# Reshaping a nanobody for Immunity protein 22

Our target is Immunity protein 22, from Bacillota.

Target sequence: MKTYYVWIGTFEECDFEEYWDNETYENETELWKKGQRAKPGEDLKCGFCKEMGLEEFDKKDFWFSVRTSLCNTRELAKDYIADLDEFERKCKEKGILEGNVIWGVSVDDFPDLEPEACGSMAYVGEVEC

Starting nanobody, numbered sequentially along the chain: ELQLVESGGGLVQAGGSLTVSCAASGFEEVIFRMGWSRQAPGKERELVAGIRYNGRAYYADTVKGRFTISRDNAKNTLYLQMNSLKPEDTAMYYCARDDGSGDGRNNDPYWGQGTQVTVSG

Predicted complex (target, then binder):
């Protein structure tokens, strides 16, 4: 059982793909380390890495779910969050009512992350999953 | 609940063509990355091809120019068109996805049972 920083947002699917998928930046970084390419620019980073000031993160450090339509917060969280009642209460306190994306990032692996720096999604809080 | 089911495998002569497909059920979640891996007897599983939700594809060097990956996002179906088949392409072919619904704590690809492709020559 781990604690995660959790956000809820609303994205078109391809926009969220660009937000989480850092593979292009990471591949170019590897080629740069081998002396085969110039150092990649910040523009190649995924949206999350740009907003948070990260170079990379392992897939083991996060999870997400993207639904094809807008859902209330309980429906988005039901397979991911241990205490759905507490989660829904936190969301309501912040005026977060719905979305199609839920995103969690490991607190233990990123203890100094500033979750409010994410401008693209609404930060719910630290949540046990 | 998401499930991946491969089909379309079979016996084909060298130089022939075959299409394998993978049906993903559980339509409420978006599947961003899908791909094919293969495993011949006594060998390690190897990546064959992958495709992103936006259609961008990548291929192992051993299949470039012969294989084409595609996906139908409306049907949640993944395809691999295999042309100019060689006996070396004989393997069990597995469909996989990044589990956007699983979590980052589990990095194992979500796999189907596979479909056998046998190329005789």
């Amino acid at each position: 059982m781990k604690t995660y920083y959790v956000w809820i947002g609303t994205f078109e699917e391809c926009d969220f793909e660009e937000y989480w998928d850092n593979e292009t930046y990471e591949n170019e970084t590897e080629l740069w380390k081998k002396g085969q390419r110039a150092k990649p620019g910040e523009d190649l980073k995924c949206g999350f890495c740009k907003e948070m000031g990260l170079e990379e993160f392992d897939k083991k450090d996060f999870w997400f779910s993207v639904r094809t339509s807008l859902c209330n917060t309980r429906e988005l969280a039901k397979d991911y969050i241990a205490d759905l009642d507490e989660f829904e209460r936190k969301c309501k306190e912040k005026g977060i009512l719905e979305g199609n994306v839920i995103w969690g990032v490991s607190v233990d692996d990123f203890p100094d992350l500033e979750p409010e720096a994410c401008g693209s999604m609404a930060y719910v809080g630290e949540v046990e999953c | 609940e998401l499930q991946l089911v491969e089909s379309g495998g079979g016996l084909v002569q060298a130089g022939g063509s075959l299409t394998v497909s993978c049906a993903a059920s559980g339509f409420e979640e978006v599947i961003f990355r899908m791909g094919w891996s293969r495993q011949a007897p006594g060998k390690e599983r190897e990546l064959v091809a992958g495709i992103r939700y936006n259609g961008r594809a990548y291929y192992a060097d051993t299949v470039k120019g012969r294989f084409t990956i595609s996906r139908d996002n409306a049907k949640n179906t993944l395809y691999l068109q295999m042309n100019s088949l060689k006996p070396e392409d004989t393997a069990m072919y597995y469909c996989a996805r990044d589990d956007g619904s699983g979590d980052g704590r589990n990095n194992d690809p979500y796999w189907g049972q596979g479909t056998q492709v046998t190329v005789s020559g």

Every structure and binding outcome here is a computed prediction rather than a measurement.

## Step 1: R33Y/Y53A

We begin with R33Y/Y53A. The binder's R33, in CDR1, rests on target W20 and forms salt bridges with D21 and E23. Its Y53, in CDR2, lies against target E13 and C14 and has a backbone hydrogen bond with E17.

Against the starting design, our first reference, the pair is predicted to make a far poorer binder. It cannot be placed reliably on the target. Lost charge pairing and lost ring contacts are both plausible causes.

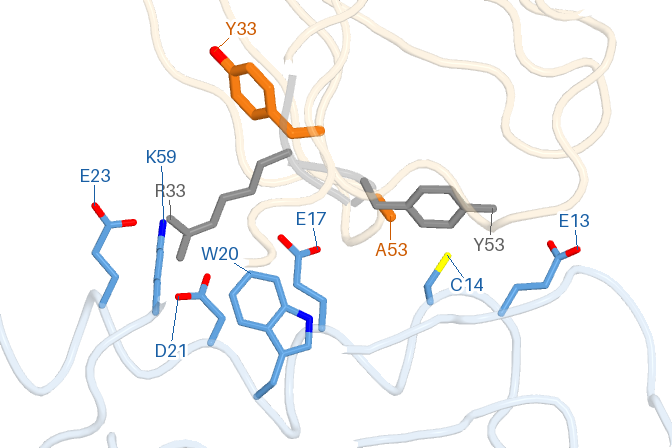
R33Y/Y53A, with old side chains in gray, new ones in orange, and target E13, C14, E17, W20, D21 and E23 in blue. Dashes in these pictures mark polar contacts in a single prediction; the description keeps to bonds found in a majority of the models.

## Step 2: F32T

Now take F32T. This CDR1 ring sits among target E13, F16, E17, W20, F64 and V66.

The variant is expected to bind more weakly than the reference, and its position is uncertain. Threonine is probably too small and polar for this largely hydrophobic pocket, so F32 stays.

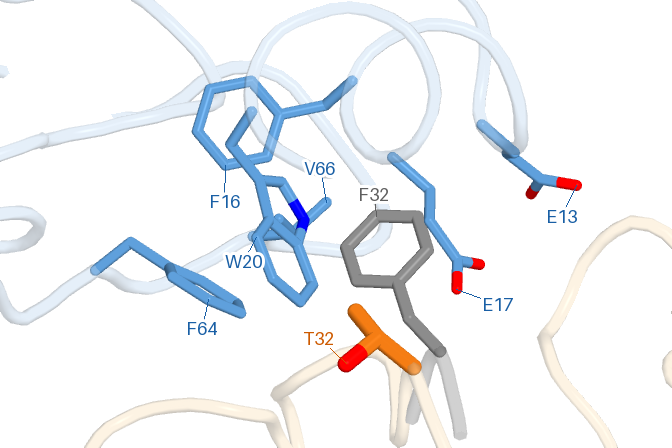
F32T among target E13, F16, E17, W20, F64 and V66.

## Step 3: G102S/D103I

G102S/D103I takes us to CDR3, where G102 grazes target W63 and D103 leans on it.

The change is predicted to be roughly neutral for affinity. S102 hydrogen-bonds to the backbone of target K59, and I103 meets target Y4 as well as W63. Extra contacts need not bring a net gain, and we keep the reference.

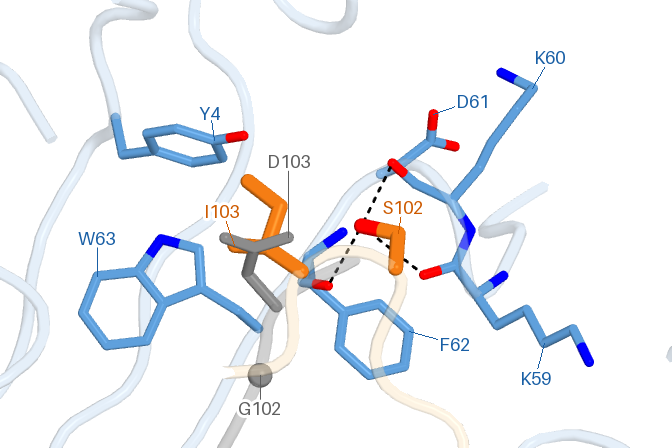
G102S/D103I beside target Y4, K59 and W63.

## Step 4: G100T/R105E

In the same loop comes G100T/R105E. G100 brushes target F64, while R105 just reaches target Y4 and C129.

The modelled complex forms about as readily as before. T100 skims target K59, and E105 has no lasting partner. These marginal contacts seem to count for little, and the reference stands.

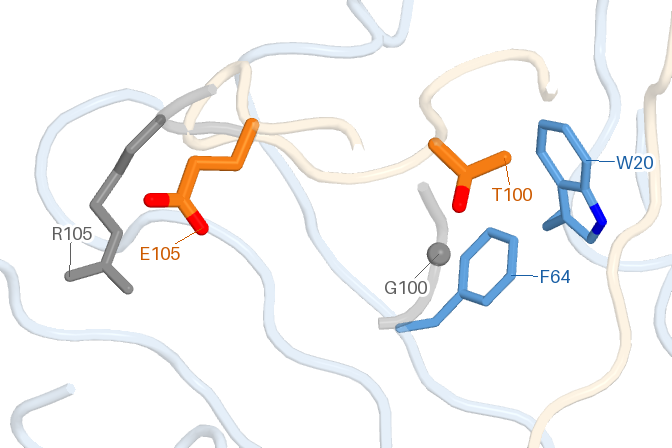
G100T/R105E near target W20 and F64, with the old binder laid onto the new pose.

## Step 5: V30A/G104D

Consider V30A/G104D. The binder's V30 rests against target E13 and V66, and its backbone hydrogen-bonds to that of V66. G104 makes no steady contact.

The predicted interaction is weakened, with no clear binding arrangement, so we keep neither replacement. Trimming the valine may loosen the packing, although aspartate could also restrict CDR3.

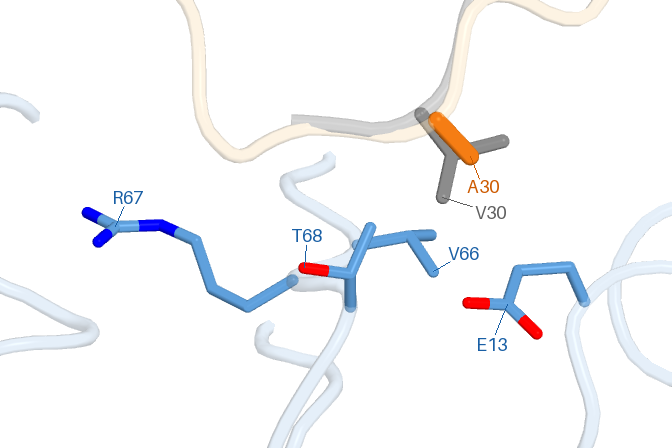
V30A beside target E13, V66, R67 and T68.

## Step 6: E28R/F32R

E28R/F32R puts two arginines into CDR1. E28 has a salt bridge with target R67 and a backbone hydrogen bond with T68, while F32 fills the hydrophobic pocket.

The bottom line is much poorer predicted binding, with no dependable pose. Burying a charge at 32 is probably costly, and R28 may repel target R67, but we cannot separate the two. The reference holds.

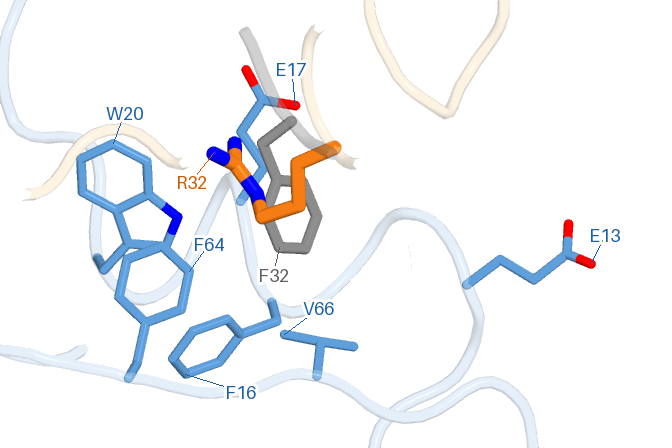
F32R among target F16, W20, F64 and V66.

## Step 7: E29D

E29D shortens a CDR1 side chain by one carbon and keeps its charge. The glutamate hydrogen-bonds to target S65 and Y80.

Against the reference, this is predicted to give a better binder, and it becomes our new reference. D29 only brushes target F64 through R67 and Y80. Elsewhere, binder E28 gains a salt bridge with target K78, though it also nears the like-charged D79, and binder D99 settles against target W20. The shorter side chain may let the loops seat better.

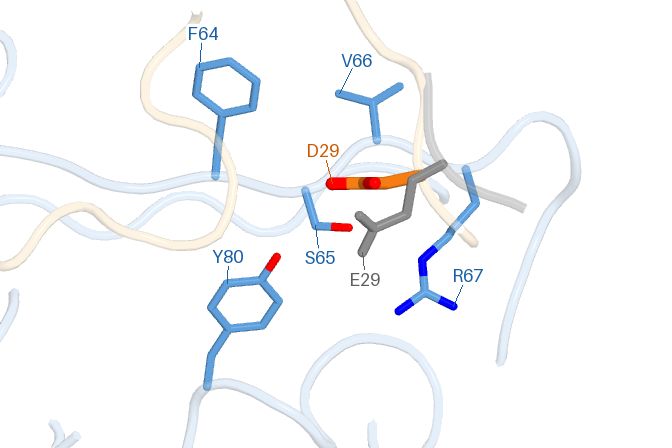
E29D beside target F64, S65, V66, R67 and Y80.

## Step 8: D29F/G102Y

D29F/G102Y introduces two aromatic rings. D29 has those light contacts, and in this reference G102 shares a backbone hydrogen bond with target F64.

The variant is expected to bind far more weakly, and we set it aside. Its placement is unresolved, but either ring might crowd a loop running close to the target's strand.

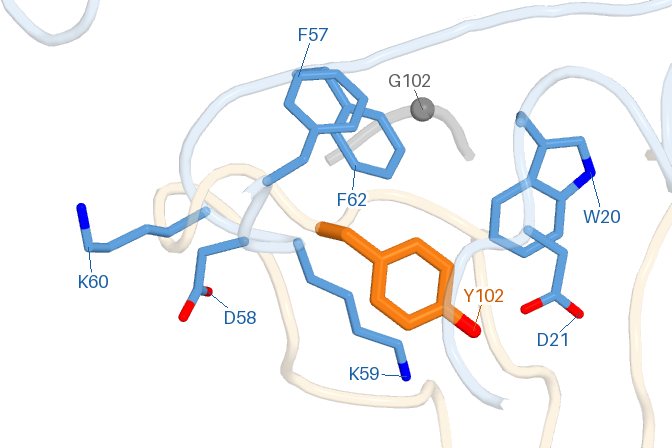
G102Y near target W20, K59, K60 and F62, with the variant laid onto the earlier design's pose.

## Step 9: R33Q

R33Q removes a positive charge. Here the binder's arginine lies on target W20 and pairs with E23, close to the like-charged K59.

This replacement is predicted to reduce affinity sharply, leaving no trustworthy pose. Glutamine can hydrogen-bond but cannot form a salt bridge, which suggests that arginine's charge and reach matter. R33 stays.

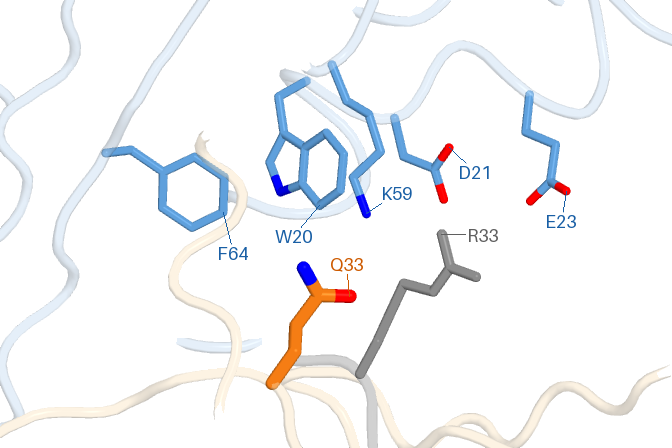
R33Q beside target W20, D21, E23 and K59.

## Step 10: R33Y/G102M

R33Y/G102M replaces that same arginine, along with the glycine bonded to the backbone of target F64.

The modelled complex forms much less readily, its geometry is uncertain, and the reference is unchanged. Losing arginine could be enough, given step 9, so we learn little about methionine.

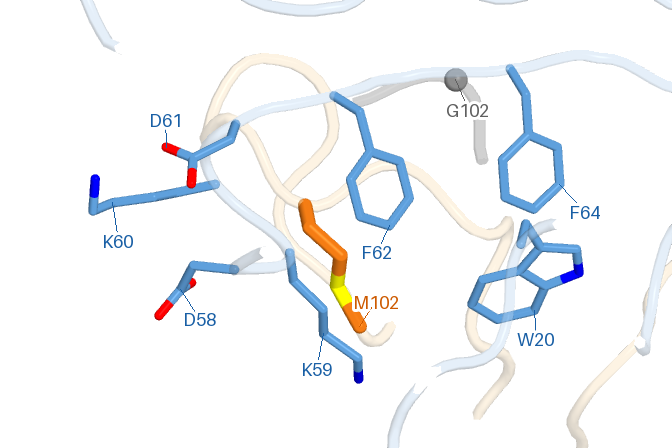
G102M near target W20, K59, F62 and F64, with the variant laid onto the earlier design's pose.

## Step 11: D29P

With D29P, we return to the binder aspartate that skims the target strand around S65.

The predicted interaction is greatly weakened, and no reliable contacts emerge. Proline removes the charge and constrains the backbone, perhaps disturbing the neighbouring bond between binder V30 and target V66. We retain D29.

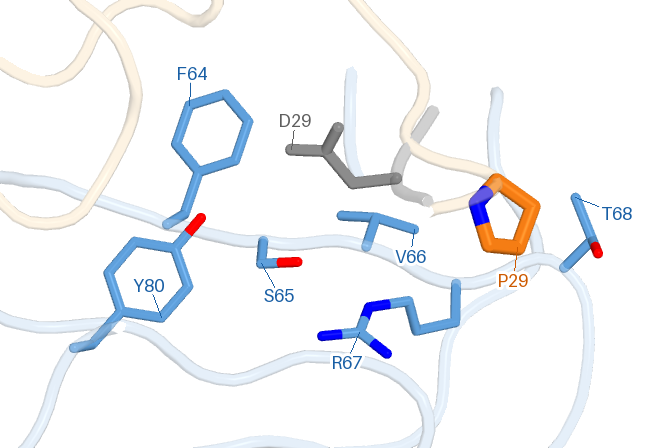
D29P near target S65, V66, R67 and Y80, with the variant laid onto the earlier design's pose.

## Step 12: Y53R/R105I

Next is Y53R/R105I. The binder's Y53 contacts target E13, C14 and E17, whereas its R105 only grazes target C129.

The upshot is far poorer predicted binding without a clear pose, so both replacements are dropped. Arginine may be a poor substitute for a flat ring even beside acidic residues, though R105I could contribute too.

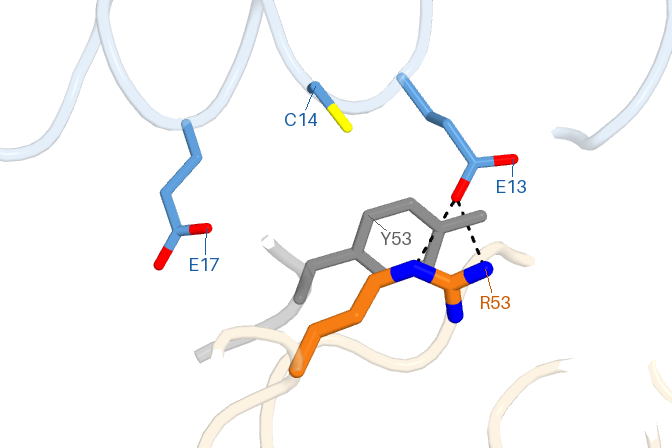
Y53R beside target E13, C14 and E17.

## Step 13: E28D/F32I

E28D/F32I shrinks two CDR1 side chains. E28 pairs with target R67 and K78, and F32 occupies the pocket.

Against the reference, we get a far poorer predicted binder, which we leave behind. D28 loses both salt bridges but remains near target D79, and I32 rests only on target E17. Binder V30 loses target E13, while binder R52 gains a salt bridge with E17. Both replacements apparently keep the chemistry but lack the reach.

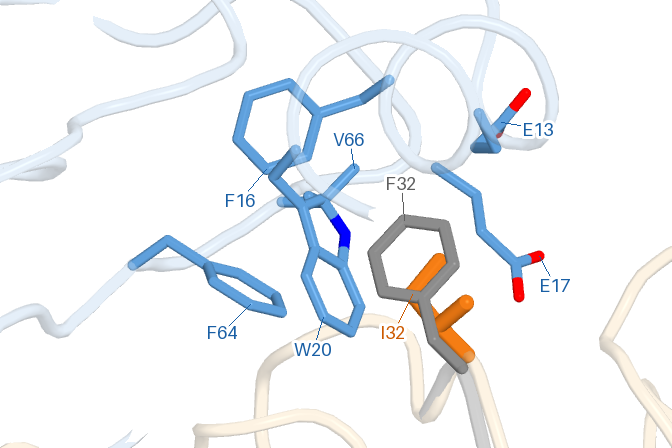
F32I among target F16, E17, W20, F64 and V66.

## Step 14: F32A

F32A removes the binder ring that meets target F16, W20, F64 and V66.

This variant is expected to bind much more weakly than the reference, and cannot be positioned with confidence. A methyl group presumably leaves the pocket mostly empty, so we keep phenylalanine.

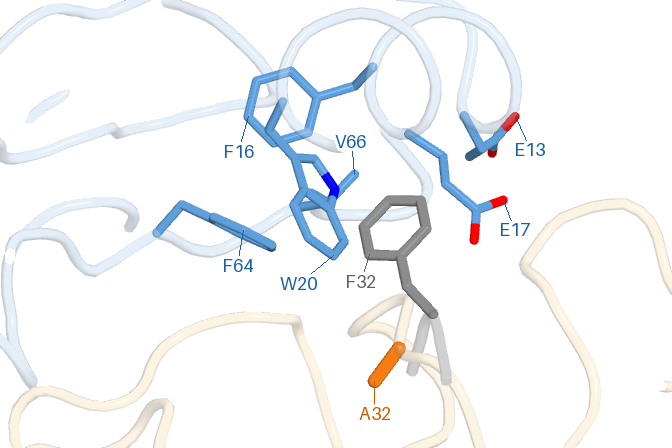
F32A among target F16, W20, F64 and V66.

## Step 15: R56N/G100P

Now consider R56N/G100P. R56, in CDR2, has no stable target contact, and G100, in CDR3, lightly touches target F62 and W63.

The pair is predicted to enhance affinity greatly and becomes the reference. N56 stays out of contact, but P100 nestles against target W20, K59, F62 and F64. Binder G102 and D103 gain backbone hydrogen bonds with target F62 and K60, respectively, while F32, D99 and S101 give up some packing. Proline plausibly covers an aromatic patch and stiffens the loop, but neither replacement is tested alone.

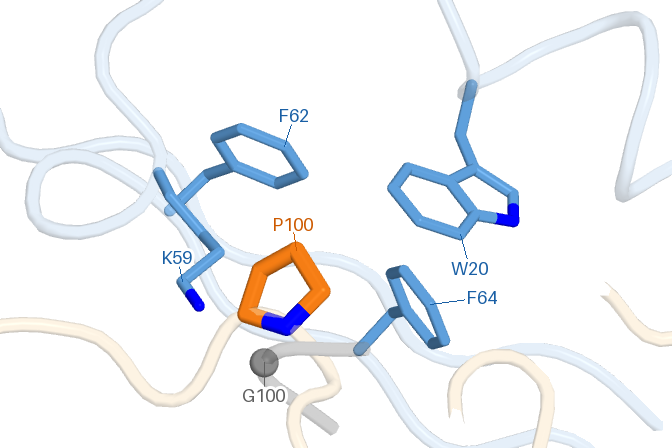
G100P beside target W20, K59, F62 and F64.

## Step 16: Y58N/G104S

Y58N/G104S changes one residue in CDR2 and one in CDR3, neither in steady contact with the target.

The predicted interaction is strengthened, and we carry both forward. Neither new residue makes a lasting contact, so direct interactions do not explain the gain. CDR3 does adjust: D99 regains target W20, and P100 and G102 bond to the backbone of target F64, while the bonds to F62 and K60 disappear. The effect may come through loop shape.

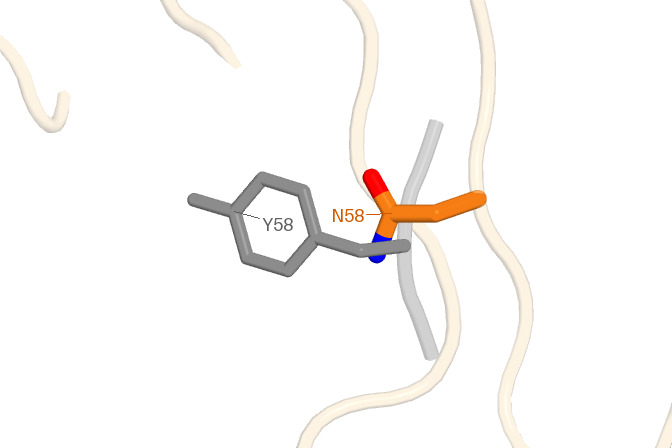
Y58N, with no target residue close enough to be drawn.

## What this target wants

The best design overall carries E29D/R56N/Y58N/G100P/G104S. It is predicted to bind far better than the start, with a confidently modelled interface.

Final sequence: ELQLVESGGGLVQAGGSLTVSCAASGFEDVIFRMGWSRQAPGKERELVAGIRYNGNANYADTVKGRFTISRDNAKNTLYLQMNSLKPEDTAMYYCARDDPSGDSRNNDPYWGQGTQVTVSG

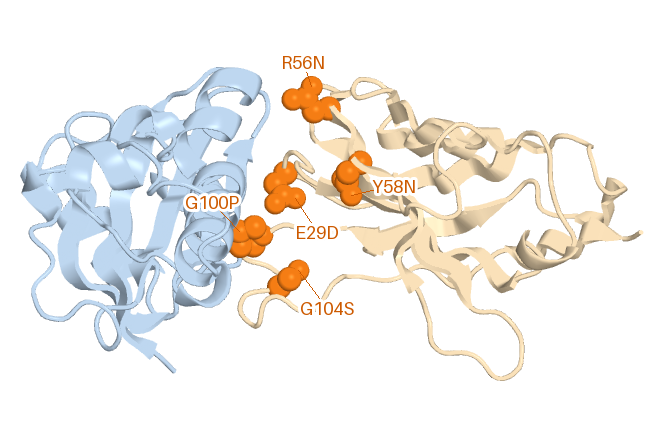
The whole final complex, with the target in pale blue, the binder in pale orange and side chains that differ from the start as orange spheres.

The predictions most clearly favor two binder residues: phenylalanine at 32, filling the pocket of target F16, W20, F64 and V66, and arginine at 33, lying over target W20 and joining binder R52 in pairing with target D21 and E23.

Along the target's strand, they favor a short acidic side chain at binder position 29, and the best design has backbone hydrogen bonds to target F64 and V66. Paired replacements suggest, less firmly, a long acidic side chain at 28 for target R67 and K78, valine at 30, an aromatic ring at 53, and proline at 100 against the aromatic patch.

The predictions argue against shrinking the binder's F32, neutralizing R33 or placing proline at 29. Bulky residues at 29 and 102 also deserve caution, although they appear only alongside other replacements.